The target was HmoA, a heme-degrading monooxygenase from Bacteroidota. Its site comprised a helical stretch and an adjoining strand, where phenylalanines lay among charged side chains.

Target sequence: MKMITLWCMLLFGSSSLPEKYVVEIIRYKVPADQQKDFEAAYAEGGKSLKASPYCLHYEVIHGIEEPEKYIVRIHWTSKEDHEKLFRQSAAFRSFFKEVRPFFDNIEEMKHYDQTSISWTK

Starting minibinder, 68 residues: NLTVAELFDIVVKKQWPPFRAVVKAEADAAAGIDPGPDSPSGRQVKKERRPYEKAMRALDRAIEEADQ

Here is the predicted structure of the unmutated complex.
Amino acid sequence: MKMITLWCMLLFGSSSLPEKYVVEIIRYKVPADQQKDFEAAYAEGGKSLKASPYCLHYEVIHGIEEPEKYIVRIHWTSKEDHEKLFRQSAAFRSFFKEVRPFFDNIEEMKHYDQTSISWTK
Amino acid sequence: NLTVAELFDIVVKKQWPPFRAVVKAEADAAAGIDPGPDSPSGRQVKKERRPYEKAMRALDRAIEEADQ
Repeated sequence: MKMITLWCMLLFGSSSLPEKYVVEIIRYKVPADQQKDFEAAYAEGGKSLKASPYCLHYEVIHGIEEPEKYIVRIHWTSKEDHEKLFRQSAAFRSFFKEVRPFFDNIEEMKHYDQTSISWTK
Repeated sequence: NLTVAELFDIVVKKQWPPFRAVVKAEADAAAGIDPGPDSPSGRQVKKERRPYEKAMRALDRAIEEADQ
């Protein structure tokens, strides 16, 4: 009985509509002596992002040609959900407290729409 | 009194962009990149920093109050 119910839910979940999302790109410049603390702040702040129903994905990438540069990529359910609903939440306050020390290091924050052009190997 | 969300919106839309412009100009000058004839002085940088820092302090206070 319970095994059959779980199997059915997994099947329905797998055949769900594809997620539509908005991408936020946040560009940081972080001095070398602060990079461990920056990554630790995002590792902890990422828990708050993960707890939000409006955040679908996050990752932090570190520049190779520009070793002081980072990009934080976040997928939101929409720009409005990000800017209105998430920012009214306790998850936002917890997230911001963790990354607050690096706010002055932000060089750019922008939203991008998803397009149909993508491929993954 | 403004909410956390309203204060953050003010920071991101009103105070942060002019602050970042002057900080970038200062960093370019220090790196030997020609900032152009309209680059702000150190005095101009301080003038643009003040309202940004005031807005950030208000935001920090609002976050602490919301969490109490």

At the start, the binder's first helix laid Phe8 against target Arg87, Phe92, Phe96 and Phe103, and Trp16 along the strand. Its second helix added hydrophobic contacts and salt bridges. All structures and outcomes here are a model's predictions, plausible but untested by experiment. Each round made swaps in the best design so far, called the template, and was compared with it.

## Round 1

P18Y + F19H improved the modelled interface and became the template. Neither original first-helix residue had held a steady contact, whereas Tyr18 grazed target Asp104 and His19 took over target Glu107 from binder Trp16. Binder Phe8 also reached target Met109. Polar rings may have suited this acidic edge, though neither swap was tested alone.

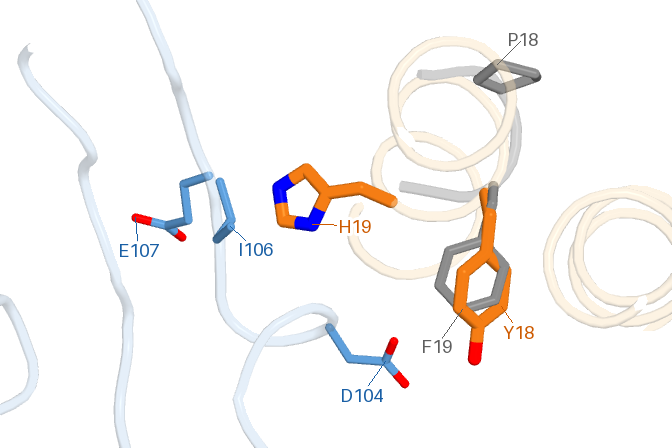
P18Y + F19H near target Asp104, Ile106 and Glu107, with the old binder laid onto the new pose, old side chains gray, new ones orange and target residues blue. Dashes in these pictures mark polar contacts in a single prediction; the description keeps to bonds found in a majority of the models.

## Round 2

With V4Y + F8M, the modelled interface deteriorated. Binder position 4 traded target Phe92 for Gln88 and Arg93. Met8 still touched the target's phenylalanines but missed Met109, and a flexible chain probably filled this space less well than a ring. The template was kept.

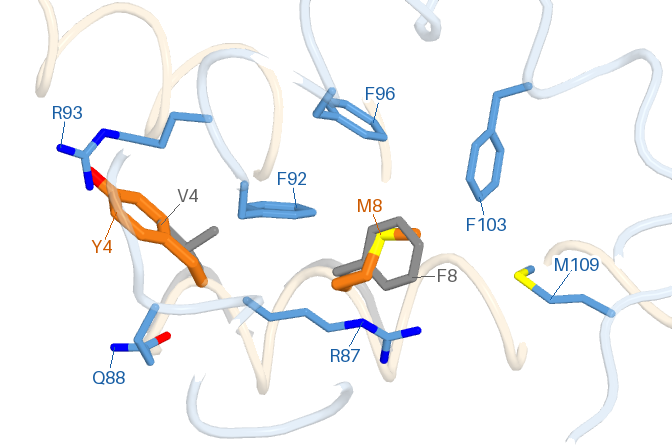
V4Y + F8M with target Gln88, Phe92, Arg93, Phe96, Phe103 and Met109.

## Round 3

V4Y + A66W made the modelled interface deteriorate sharply. Tyr4 again left target Phe92 for Gln88, and binder Ala5 lost target Arg87. On the second helix, Trp66 kept target Arg93 and added Ala90. The large rings may have crowded this end of the site.

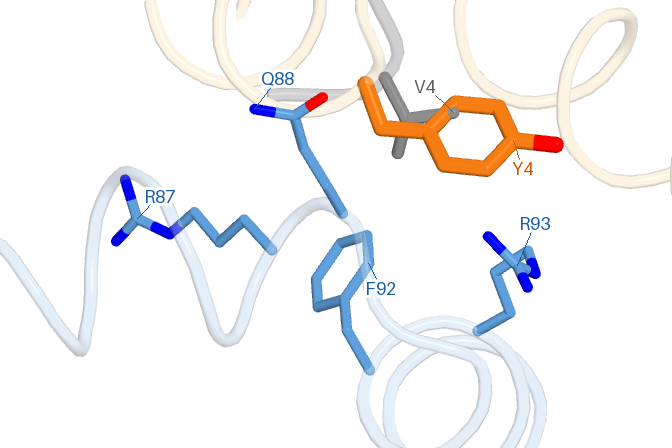
V4Y beside target Arg87, Gln88, Phe92 and Arg93.

## Round 4

The modelled interface deteriorated severely after F8D + D60K, and the binder could not be placed reliably. Asp8 would have buried a charge among the target's phenylalanines, while Lys60, on the second helix, would have turned a salt bridge with target Arg100 into repulsion.

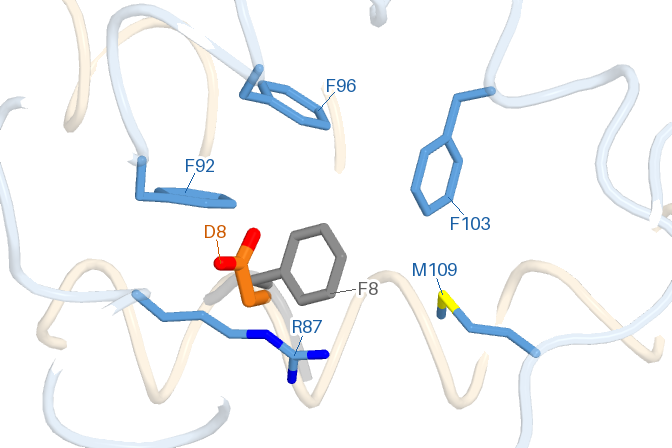
F8D laid onto the earlier pose, among target Arg87, Phe92, Phe96 and Phe103.

## Round 5

L59I + E64W left the modelled interface essentially unchanged, so the template stayed. On the second helix, Ile59 met target Phe96 just as the similarly hydrophobic leucine had. Position 64 made no lasting contact with either side chain.

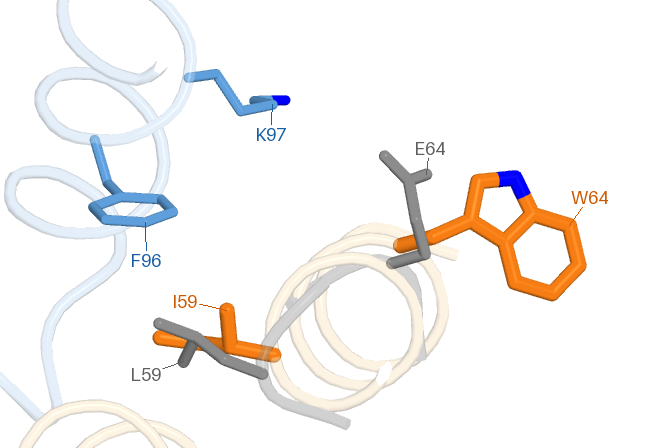
L59I + E64W with target Phe96 and Lys97.

## Round 6

Y18R + A55P caused a large deterioration of the modelled interface. Neither new residue engaged the target steadily, but binder Gln15 lost target Phe103 and its hydrogen bond to the Ile106 backbone. Proline lacks the backbone hydrogen that helices use, so Pro55 may have distorted the second helix.

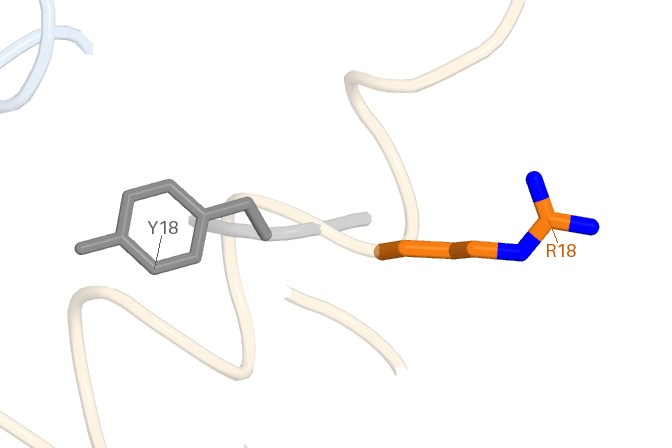
Y18R, with the old binder laid onto the new pose and no target residue near enough to draw.

## Round 7

Under F8V + M56E, the modelled interface deteriorated greatly. Binder Phe8 and Met56 had both covered target Phe96 and Phe103, and neither the short valine nor the charged glutamate did so. Glu56 formed a salt bridge with target Arg100 but also approached Asp104, which probably repelled it.

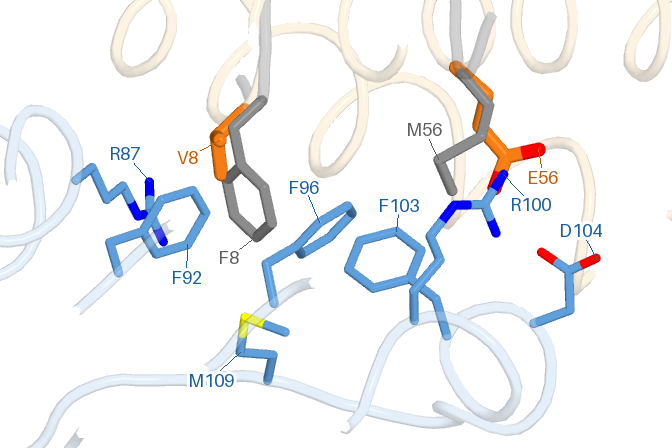
F8V + M56E with target Phe92, Phe96, Arg100, Phe103 and Asp104.

## Round 8

A steep deterioration of the modelled interface followed F8Q + H19W. No dependable pose emerged, so the new contacts were unknown. Polar Gln8 plausibly weakened the hydrophobic centre, and bulky Trp19 may have fitted poorly beside target Glu107.

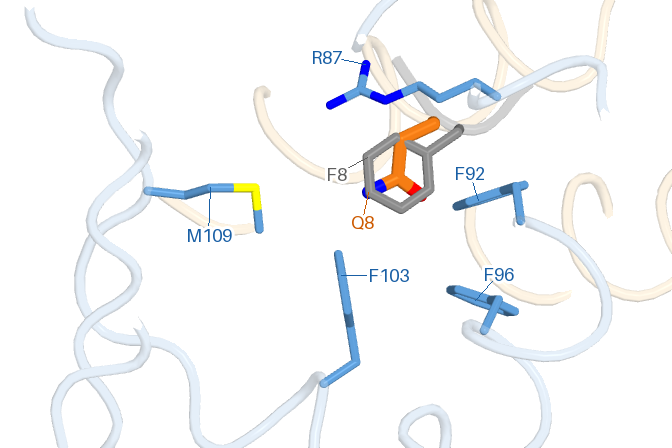
F8Q with target Arg87, Phe92, Phe96, Phe103 and Met109.

## Round 9

With A5Q + L59W, the modelled interface deteriorated badly, leaving the binder's placement uncertain. In the template, Ala5 had nestled against target Arg87 and Gln88, and Leu59 against Phe96. Both swaps added bulk where there may have been little room.

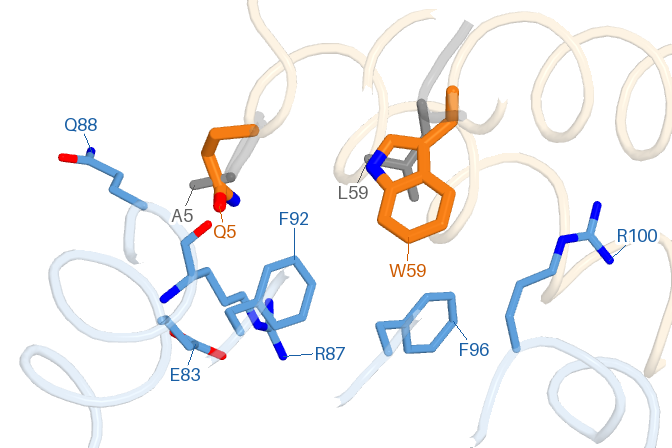
A5Q + L59W with target Arg87, Gln88, Phe92 and Phe96.

## Round 10

The modelled interface deteriorated with F8Y + Y18S. Tyr8 stayed among the target's phenylalanines but lost Met109, and Ser18 fell short of target Asp104. Binder Gln15 also lost its bond to target Ile106. Burying tyrosine's hydroxyl may have been costly.

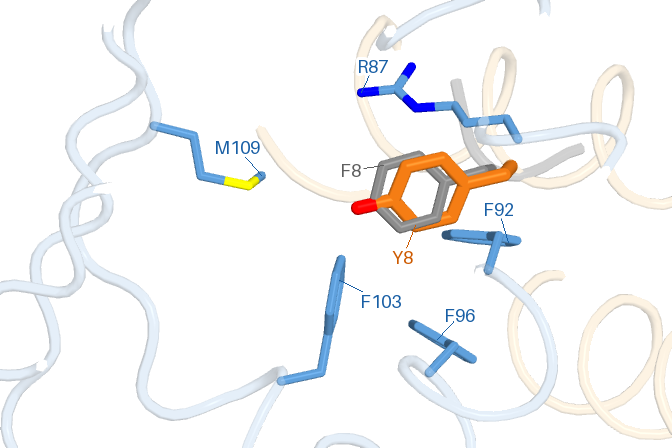
F8Y among target Arg87, Phe92, Phe96, Phe103 and Met109.

## Round 11

Q15I + D60E improved the modelled interface, and both swaps were carried forward. On the first helix, Ile15 gave up the hydrogen bond to target Ile106 but offered Phe103 a nonpolar surface. The longer Glu60 kept the salt bridge and also lay against target Arg100. Closer packing at either position could explain the gain.

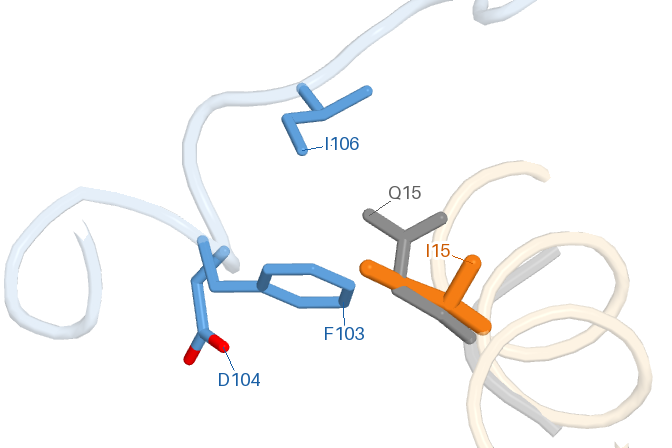
Q15I beside target Phe103, Asp104 and Ile106.

## Round 12

After F8I + M56D, the modelled interface deteriorated drastically, and no reliable pose remained. Both original residues had rested on target Phe96 and Phe103. Removing a ring and introducing a charge probably spoiled that hydrophobic fit.

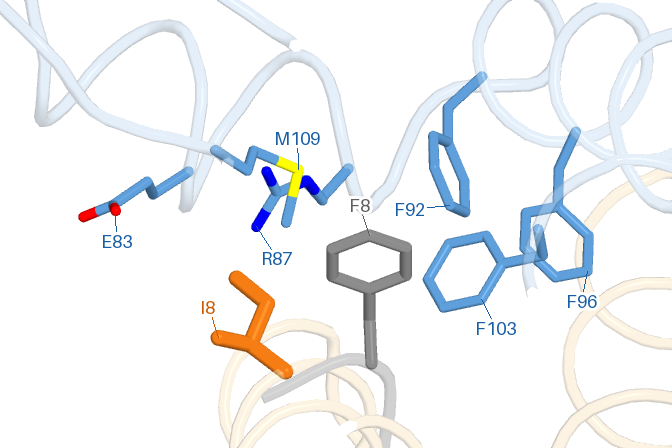
F8I laid onto the earlier pose, near target Arg87, Phe92, Phe96 and Phe103.

## Round 13

The modelled interface improved with I15Y + E48K, which became the template. Tyr15 retained target Phe103 and extended to Asp104 and Ile106, hydrogen-bonding to their backbones. Second-helix position 48 had no stable contact before or after. Tyrosine's pairing of ring and hydroxyl was thus the likelier cause, although it was not isolated.

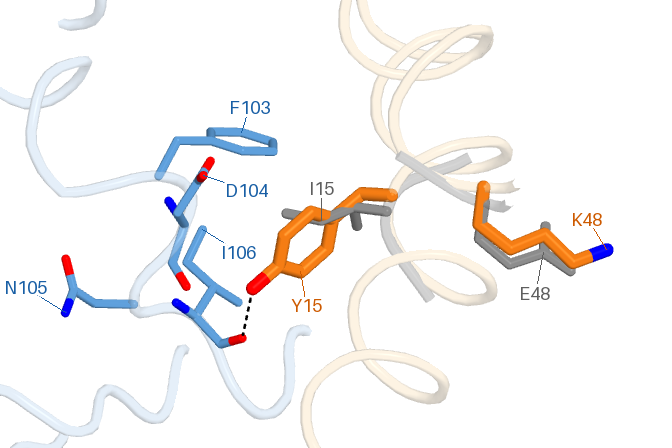
I15Y + E48K with target Phe103, Asp104, Asn105 and Ile106.

## Round 14

F8Q + Y15L led the modelled interface to deteriorate. Gln8 no longer reached target Phe96. Leu15 still touched target Phe103 and Ile106 but, lacking a hydroxyl, lost the backbone hydrogen bonds. Either loss could have contributed.

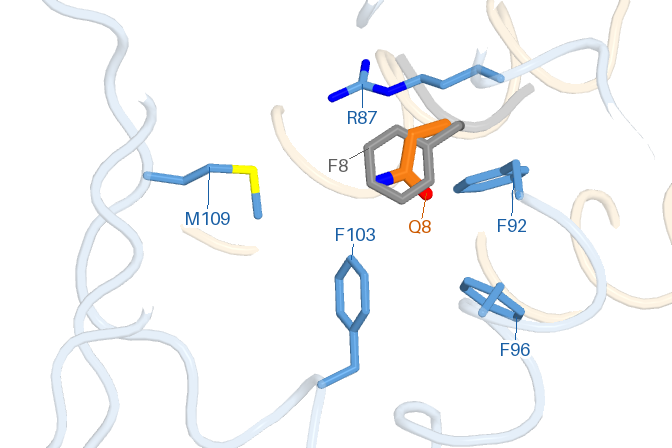
F8Q near target Arg87, Phe92, Phe96 and Phe103.

## Round 15

Y18R + Y52L brought a sharp deterioration of the modelled interface. Second-helix Tyr52 had leaned on target Phe103 and hydrogen-bonded to Asp104, whereas neither Leu52 nor Arg18 held a contact. Binder Tyr15 lost those same partners, suggesting that the tyrosines supported one another.

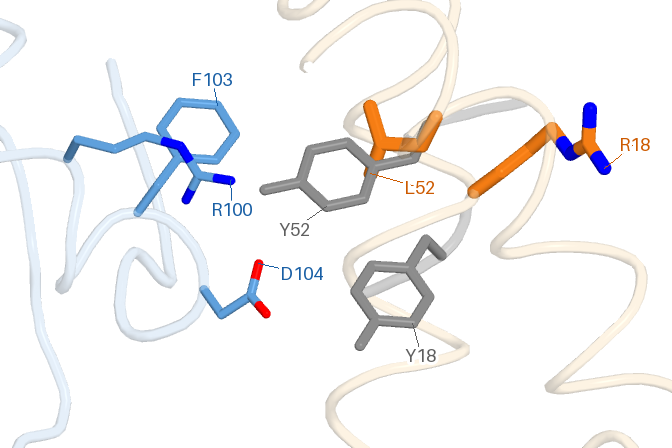
Y18R + Y52L with target Arg100, Phe103 and Asp104.

## Round 16

The modelled interface deteriorated heavily under W16L + I63Q. Trp16 had spanned target Ile106 through Met109, but the smaller Leu16 touched only Phe103, which binder Tyr15 vacated. Second-helix Gln63 kept target Arg93 and Phe96 and gained a bond to the Arg93 backbone, so lost strand coverage seemed the likelier cause.

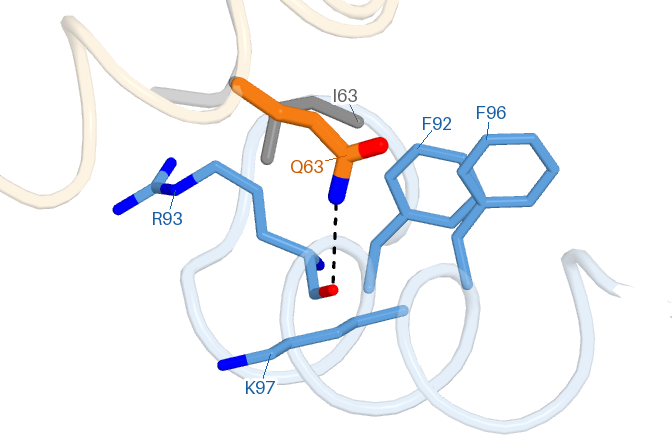
I63Q beside target Phe92, Arg93, Phe96 and Lys97.

## Round 17

With V4I + W16F, the modelled interface held about level, and the template was retained. Ile4 preserved the contact with target Phe92. Phe16 missed target Glu107 but still covered Ile106, Glu108 and Met109, so a smaller aromatic ring apparently sufficed.

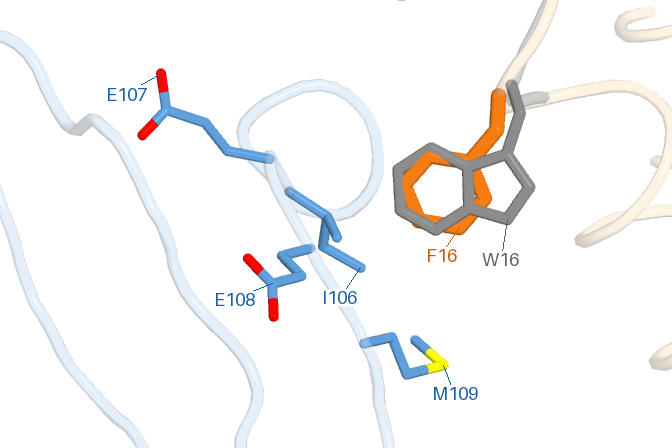
W16F along target Ile106, Glu107, Glu108 and Met109.

## Round 18

Y15H + H19F made the modelled interface deteriorate greatly. His15, perhaps too short and polar, kept none of tyrosine's packing or hydrogen bonds. Position 19 shifted from target Glu107 to Asp104, and binder Arg20 reached target Ile106, suggesting that the first helix had slipped.

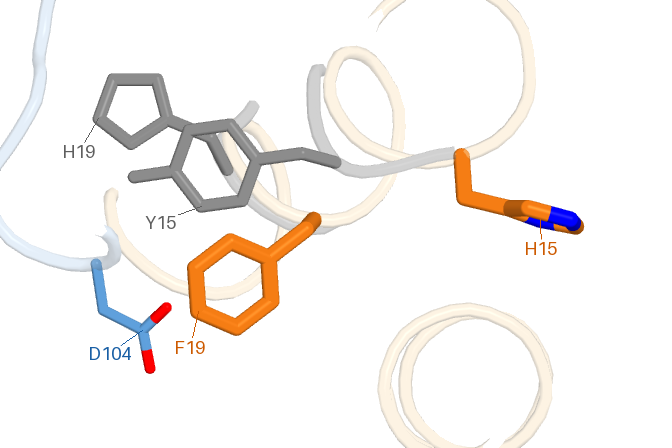
Y15H + H19F near target Asp104, with the old binder laid onto the new pose.

## Round 19

F8Q + I63R produced a severe deterioration of the modelled interface, with no trustworthy pose. Both swaps removed hydrophobic partners of target Phe96, and Arg63 may also have been repelled by target Arg93.

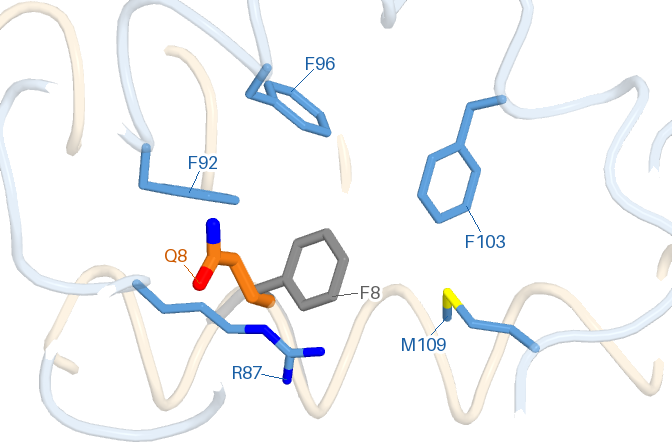
F8Q laid onto the earlier pose, among target Arg87, Phe92, Phe96 and Phe103.

## What the predictions favored

The best design came from round 13 and carried Q15Y + P18Y + F19H + E48K + D60E. Its modelled interface was confident and greatly improved over the start.

Final sequence: NLTVAELFDIVVKKYWPYHRAVVKAEADAAAGIDPGPDSPSGRQVKKKRRPYEKAMRALERAIEEADQ

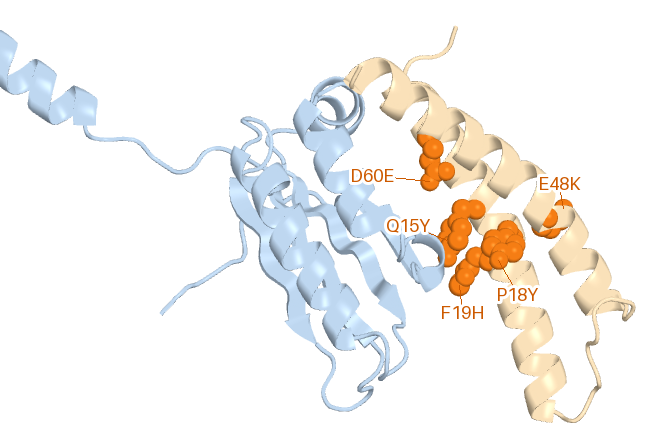
The final complex, with the target pale blue, the binder pale orange and side chains that differ from the start as orange spheres.

The predictions favored a hydrophobic centre over target Phe92, Phe96 and Phe103, supplied by binder Phe8 together with Val4, Val11, Met56, Leu59 and Ile63. Every variant that replaced Phe8 fared worse, although each also carried a second swap. Toward the strand, the model preferred tyrosines at binder positions 15 and 52, combining packing with hydrogen bonds around target Asp104, and an aromatic ring at 16, with His19 beside target Glu107. At the rim, acidic binder residues at 60 and 67 paired with target Arg100, Arg93 and Lys97.

Conservative swaps at binder positions 4, 16 and 59 were tolerated. The paired swaps argued against charged or polar groups in the centre, large side chains at 4 and 5, proline within the second helix, and positive charges facing the target's arginines.